Substitutions in a minibinder against a UBC core domain

The starting design is a 74-residue helical minibinder for which no confident bound pose is found. Its target is a UBC core domain-containing protein from Neocallimastigaceae, of which the sequence here may be a single domain. All structures and effects on binding are computational judgments of a modelled interface, and none is measured.

Target: MSNLCISRLIEERNQLKRDSIPGFKVGPLKTPDGNYDILNWEAYIPGSRGTSWDGGIFKLNLKFSKDYPLKPPRCTFNPPVFHPNVYLSGDVCLSILNEYEDWKPSISIRDILIGIQCLLNEPNLDSPAQHAAYILCQQDRMEYEKKLMIQARVIYIYIYIYI

Starting design: MKKISPKEQIKIMELVQELLIIILQIKKGDEKAEKLAKLFVKLLRYLAEFMPDDVFDKWLEKLIKIAEKKRRKQ

Structure prediction before any mutation:
Amino acid sequence: MSNLCISRLIEERNQLKRDSIPGFKVGPLKTPDGNYDILNWEAYIPGSRGTSWDGGIFKLNLKFSKDYPLKPPRCTFNPPVFHPNVYLSGDVCLSILNEYEDWKPSISIRDILIGIQCLLNEPNLDSPAQHAAYILCQQDRMEYEKKLMIQARVIYIYIYIYI
Amino acid sequence: MKKISPKEQIKIMELVQELLIIILQIKKGDEKAEKLAKLFVKLLRYLAEFMPDDVFDKWLEKLIKIAEKKRRKQ
Repeated sequence: MSNLCISRLIEERNQLKRDSIPGFKVGPLKTPDGNYDILNWEAYIPGSRGTSWDGGIFKLNLKFSKDYPLKPPRCTFNPPVFHPNVYLSGDVCLSILNEYEDWKPSISIRDILIGIQCLLNEPNLDSPAQHAAYILCQQDRMEYEKKLMIQARVIYIYIYIYI
Repeated sequence: MKKISPKEQIKIMELVQELLIIILQIKKGDEKAEKLAKLFVKLLRYLAEFMPDDVFDKWLEKLIKIAEKKRRKQ
């Protein structure tokens, strides 16, 4: 199982290097000694153009278990993102990331990243993970969109500090 | 909720700008820099609730320009 996990992750890394996703950055984390941790990846997801997420770049950690690709990775925004389907921890609630819902071994890291980008502007109000964002999205869409636009700019400052 | 006066807004903006400049001087990859960056984001999210939206918006643009300028010189 771990040999399948490692070989699949190496293949996906190579495919992403050959055919990058425009505007995204993704790859395994570099350890302090200069090696790569193939089970822990970092991605940078741009907000979709023309949405309240536009102009933002959102950092996502992907943690793979030895059972990947049979089990999905755990995907966590760091810093946490204000969104109805993101837990306060930053963990993303999405059916394709759930082993017992829509996860399939054929789902690639590329599919996950694009799916998460789409989720940002298409919240699933049937699966609330963050109460404040869920309530605001339902009850005051104008204020919700305003908070999203402010967030995109605040998180952009974080990226400049971190990178 | 009480609004922050224009004089107080300016003082807060100046202090926060100075803090950003100091944080940007910390070497990339330093563990303390990441903690400070997260704390700085929390501070900005909190301040957004106490400043008028148009003032905060213009101030964010200034902070972004400061960060971009400092990174180019490094």

Each variant is made from, and compared with, the best design so far, called the template. Substitutions are always in the binder.

(1) Asp57Ile is predicted to bind far better than the starting design. The binder now has a defined pose, in which Ile57, on helix 3, packs against the target's Ile150 and Arg153. A branched hydrocarbon can cover Ile150 and the aliphatic stem of the arginine, whereas a carboxylate would probably be costly to bury there. This variant becomes the template.

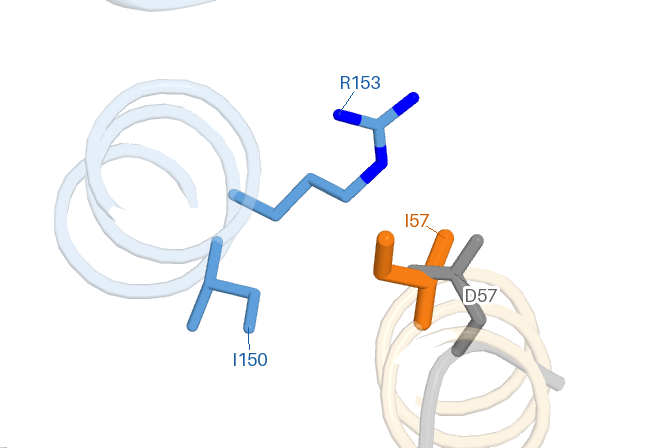
Asp57Ile with target Ile150 and Arg153; in the close-ups, the old side chain is gray, the new one orange and target residues blue. Throughout, dashed lines are the polar contacts of just the one model drawn; the text goes by what most predictions agree on, which may be fewer bonds.

(2) Arg45Gln, on helix 2, is computed to be unfavorable. Arg45 donates a hydrogen bond to the backbone of the target's Pro80, while the shorter glutamine makes no lasting contact. The likely cost is that an interaction is removed with nothing to replace it. Arg45 stays.

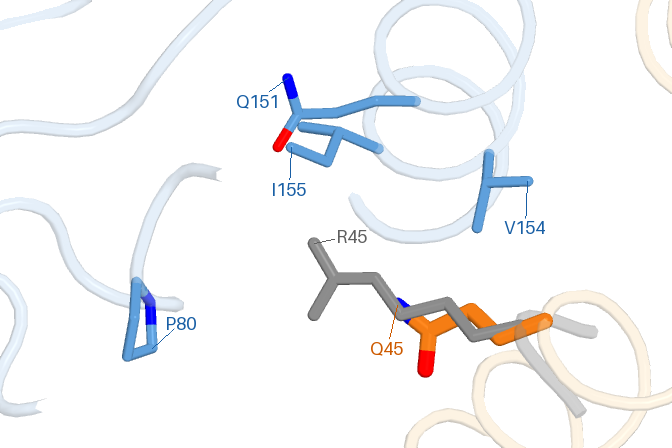
Arg45Gln with target Pro80, Gln151, Val154 and Ile155.

(3) Asp53Val/Leu63Val, both on helix 3, is predicted to bind far worse and is not kept. Asp53 packs on the target's Ile150 but lies near the like-charged Glu143; Val53 removes that charge and touches Lys146 as well as Ile150. Val63 meets the target's Ile157, as leucine does. The binder also gains contacts elsewhere, including Ala48 with Ile150 and Ile57 with Met149, so the contacts do not explain the loss. Valine's low helix propensity may contribute, but neither substitution is tested alone.

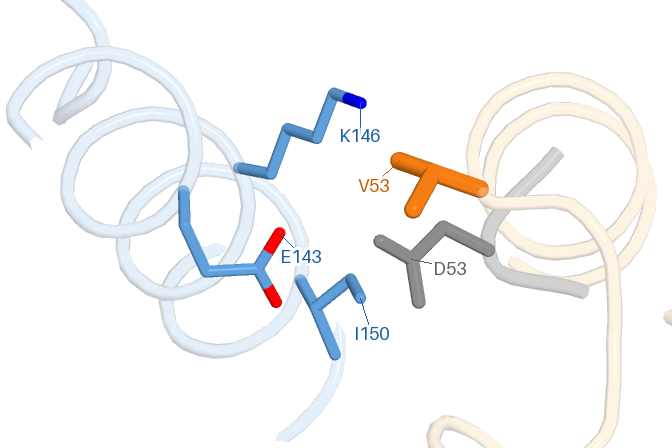
Asp53Val with target Glu143, Lys146 and Ile150.

(4) Ala37Val, on helix 2, is computed to be unfavorable. Both side chains pack on the target's Tyr158 and Ile161. With valine, however, the binder's Ile23 and Leu24 lose Ile161, and Phe40 loses Ile157. The added bulk appears to push these neighbors off the target, and new contacts made by the binder's Lys28, Ile57 and Glu61 do not compensate. Alanine is retained.

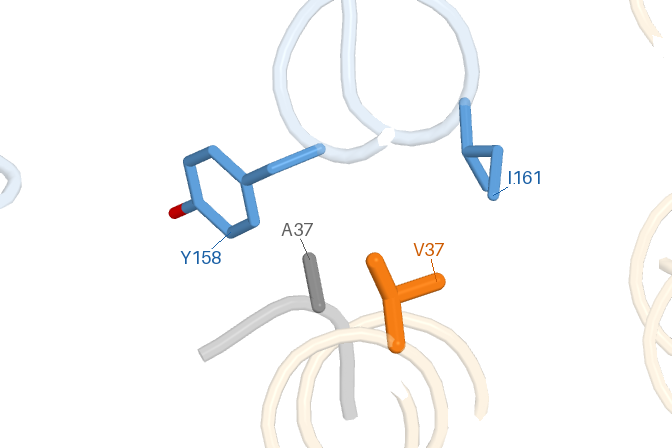
Ala37Val with target Tyr158 and Ile161.

(5) Glu68Arg, late in helix 3, is predicted to bind far worse. Glu68 hydrogen-bonds to the target's Tyr156 and lies against both Tyr156 and Tyr160, whereas with arginine the binder cannot be placed with confidence. A carboxylate is a good acceptor for a tyrosine hydroxyl, and the longer, positive arginine probably cannot fill that role. The template is unchanged.

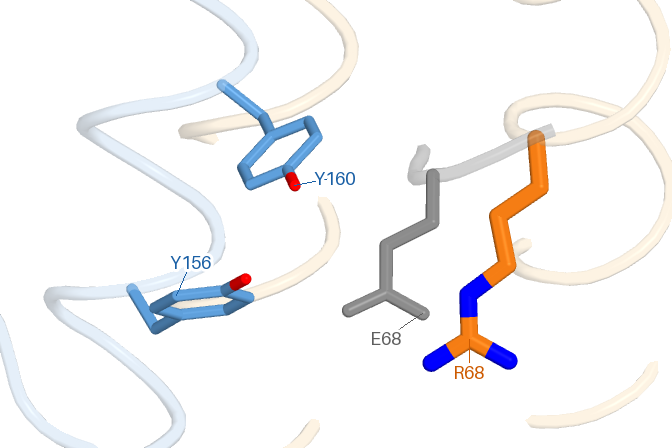
Glu68Arg, laid onto the template's pose, with target Tyr156 and Tyr160.

(6) Val41Phe, on helix 2, is computed to be strongly unfavorable. Val41 rests on the target's Val154 and Tyr158, and the phenyl ring reaches Pro79 and Ile155 as well. The binder's Leu44 gains contact with Ile157 and Lys28 with the Ile163 backbone, but Leu60 comes away from Ile150. The ring may be too large to fit without shifting the binder, so valine stays.

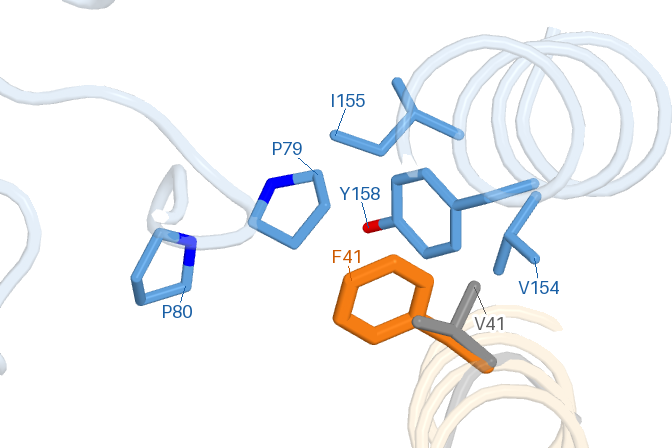
Val41Phe with target Pro79, Pro80, Val154, Ile155 and Tyr158.

(7) Glu68Val is predicted to bind far worse and is discarded. As with arginine, no reliable pose remains. Valine has neither the reach of glutamate nor a group that can hydrogen-bond to the target's Tyr156. That a long positive and a short nonpolar side chain both lose the pose suggests a specific need for an acceptor here.

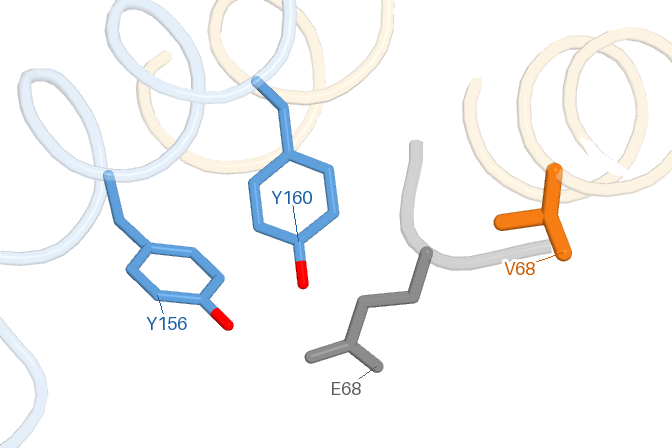
Glu68Val, laid onto the template's pose, with target Tyr156 and Tyr160.

(8) Ala48Ile, on helix 2, is computed to be strongly unfavorable. Alanine only grazes the target's Ile150, and isoleucine packs against it. However, the binder's Asp53 and Leu60 both lose Ile150, with Asp53 instead forming a salt bridge to the target's Lys146. The larger side chain seems to displace helix 3 from a surface it already covers. Ala48 is kept.

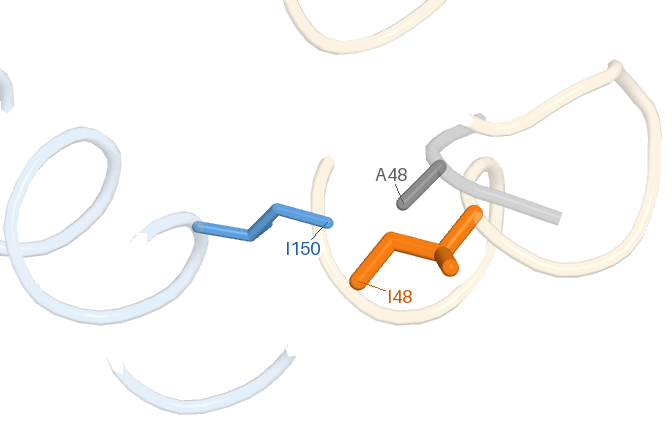
Ala48Ile with target Ile150.

(9) Glu61Asp, on helix 3, is predicted to bind better. Either acid forms a salt bridge with the target's Arg153, but aspartate also packs against it. Nearby, the binder's Asp53 gains contact with Lys146 and Ile57 with Met149. A side chain shorter by one methylene plausibly lets the helix sit closer while keeping the charge pair. This variant is the new template.

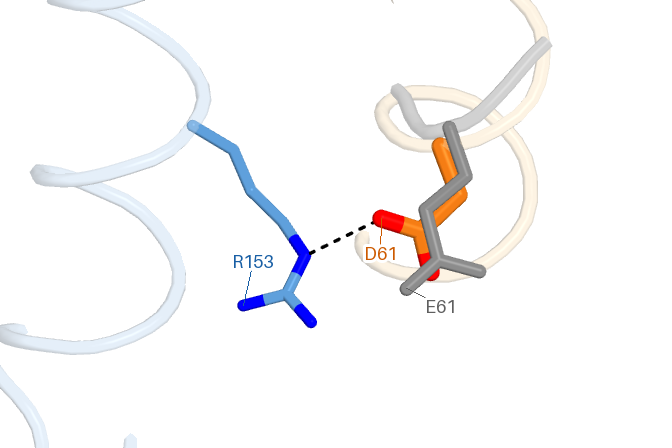
Glu61Asp with target Arg153.

(10) Ala33Lys/Arg71Lys is computed to be favorable. On helix 2, Ala33 hardly reaches the target's Ile161, whereas Lys33 packs on it, presumably through its methylene chain. On helix 3, Arg71 hydrogen-bonds to the backbone of the target's Tyr160 and Ile161; Lys71 instead bonds to the backbone of the terminal Ile163 and packs on that residue, while still covering Tyr160. The contact between binder Ile57 and target Met149 lapses. Better coverage of the target's C-terminal end may explain the gain, which cannot be assigned to either lysine alone. Both are carried into the template.

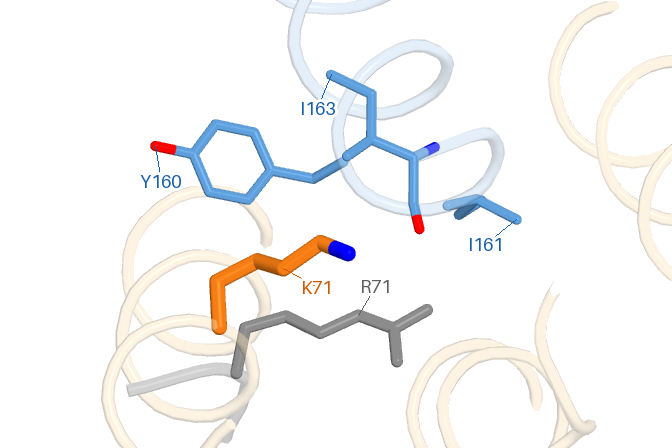
Arg71Lys with target Tyr160, Ile161 and Ile163.

(11) Tyr46Ala, on helix 2, leaves predicted binding about the same. Neither side chain has a persistent contact with the target, so the ring appears dispensable for the interface. Elsewhere, the binder's Glu49 gains a salt bridge to Lys147, and Glu68 no longer packs on Tyr156. The substitution is not adopted.

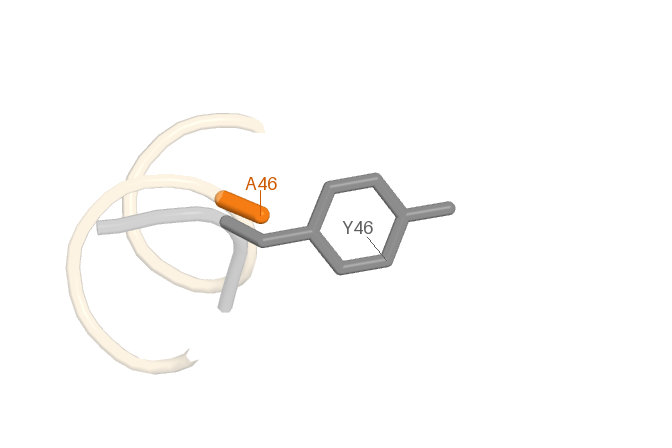
Tyr46Ala, with no target residue near enough to be drawn.

(12) Lys38Tyr, on helix 2, is computed to be neutral. Lysine brushes the target's Asn78 and Tyr158, while tyrosine packs on Pro79. Aromatic rings often pair well with proline, but this loop contact may be too peripheral to matter. Lys38 remains.

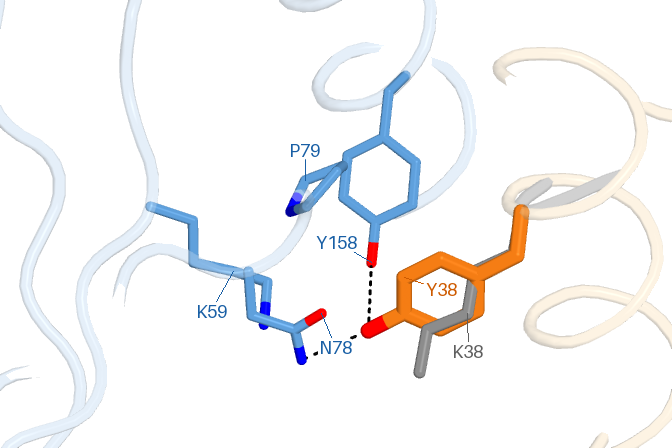
Lys38Tyr with target Lys59, Asn78, Pro79 and Tyr158.

(13) Ile10Leu makes no appreciable difference to predicted binding. This helix 1 position is away from the target with either side chain, and exchanging two hydrophobic isomers probably disturbs the binder little. The template stands.

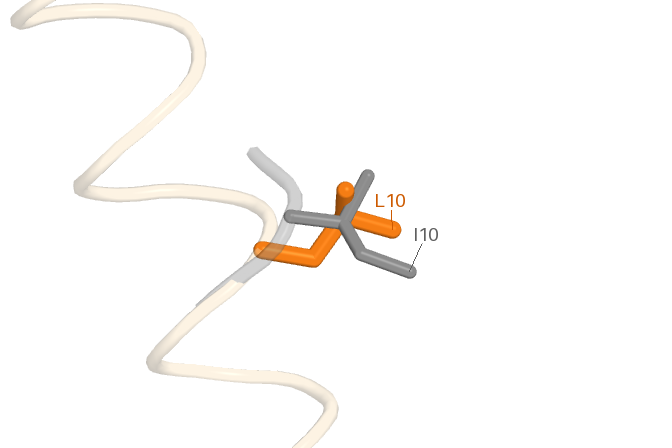
Ile10Leu, with no target residue in drawing range.

(14) Asp30Asn/Lys38Tyr is predicted to bind about as well as the template and is not retained. Position 30 lies in a binder loop and does not engage the target as either acid or amide. Tyr38 again packs on the target's Pro79. Since Lys38Tyr alone is neutral, removing the loop charge seems to add nothing.

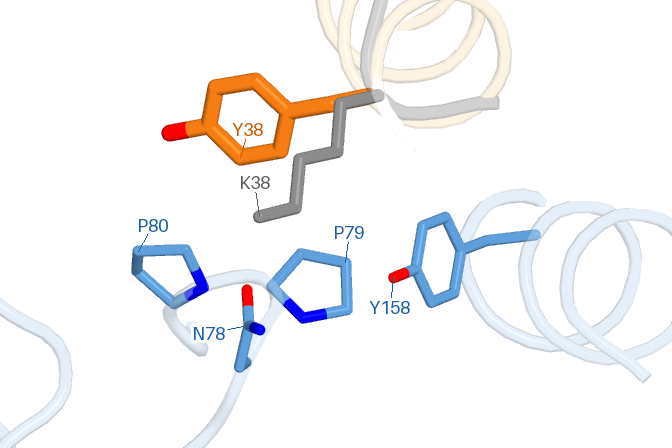
Lys38Tyr with target Asn78, Pro79, Pro80 and Tyr158.

(15) Asp30Asn/Lys69Glu is computed to be neutral. Neither the loop position nor position 69, on helix 3, holds a contact with the target before or after, which probably explains why even a charge reversal is tolerated. The binder's Glu68 loses its packing on Tyr156 at no evident cost. Neither substitution is carried forward.

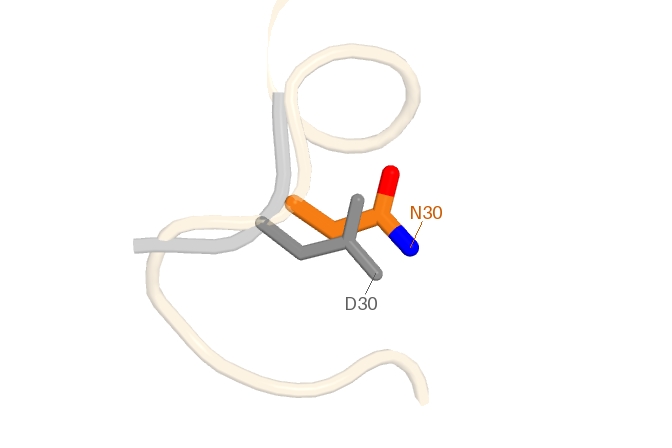
Asp30Asn, with no target residue close enough to show.

(16) Ala48Leu is predicted to bind worse. Like isoleucine before it, leucine turns a glancing contact with the target's Ile150 into full packing, and again the binder's Leu60 loses Ile150. The shared pattern suggests that bulk at this helix 2 position competes with helix 3 for the same surface. Alanine stays.

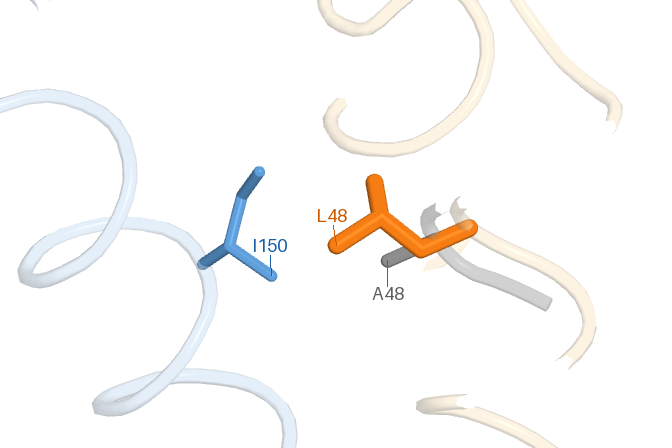
Ala48Leu with target Ile150.

(17) Asp30Asn/Arg45Tyr has little computed effect. Asn30 again stays clear of the target. In this template, Arg45 hydrogen-bonds to the target's Gln151 as well as the Pro80 backbone. Tyrosine gives up those bonds and packs on Ile150, Gln151 and Val154, while the binder's Asp53 loses Ile150. Packing apparently makes up for the lost polar contacts, which glutamine at this position does not achieve. The template is kept.

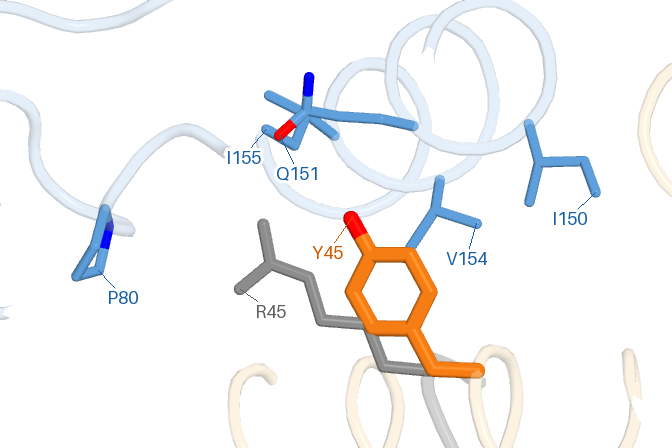
Arg45Tyr with target Pro80, Ile150, Gln151, Val154 and Ile155.

(18) Leu63Ala, on helix 3, is computed to be neutral and is not adopted. Leucine packs on the target's Ile157 and alanine scarcely reaches it, so this contact seems to contribute little. The result casts suspicion on Asp53Val in variant 3, although valine and alanine need not behave alike at position 63.

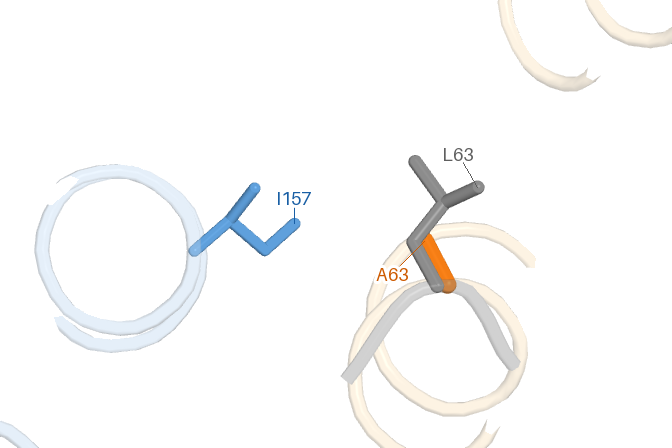
Leu63Ala with target Ile157.

The best design overall is variant 10, which carries Ala33Lys/Asp57Ile/Glu61Asp/Arg71Lys. It has a confidently modelled interface and is predicted to bind far better than the starting design.

Final design: MKKISPKEQIKIMELVQELLIIILQIKKGDEKKEKLAKLFVKLLRYLAEFMPDDVFIKWLDKLIKIAEKKKRKQ

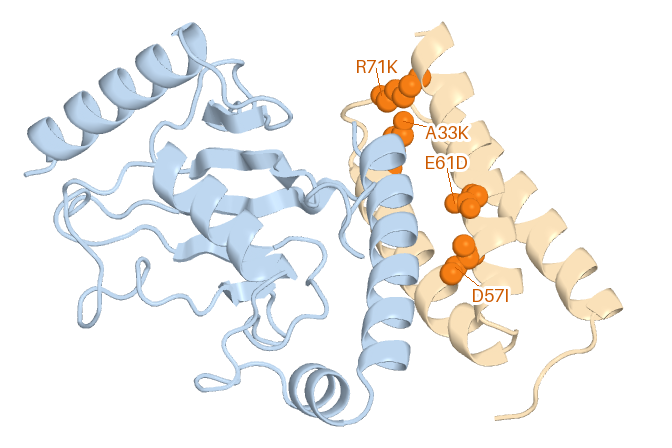
The final complex, with the target pale blue, the binder pale orange and side chains that differ from the start as orange spheres.

The predictions favor a binder that covers the target's largely hydrophobic C-terminal helix, from Ile150 onward. At one end, binder Phe56, Ile57 and Leu60 gather on Ile150, and a hydrophobic side chain in place of the acid at 57 is what establishes the pose. In the middle, binder Val41 and Leu44 meet Val154, and Ile64 lies along Arg153, Tyr156 and Ile157. At the other end, binder Leu20, Ile23, Leu24 and Phe40 surround Ile161.

Around this core, the predictions favor a short acid at binder position 61 to pair with Arg153, and glutamate at 68 to hydrogen-bond with Tyr156. Lysines at 33 and 71, tested only together, suit the target's Ile161 and Ile163. Position 45 appears to need a side chain that reaches the target, either by hydrogen bonding or by aromatic packing. Binder positions 10, 30, 38, 46 and 69, and alanine at 63, show little effect in the variants tried.

The predictions disfavor replacing Glu68 with arginine or valine, shortening Arg45 to glutamine, and placing valines at 53 and 63 together. They also disfavor enlarging binder Ala37, Val41 or Ala48: at each, a bulkier side chain keeps or extends its own contacts while other binder residues lose theirs.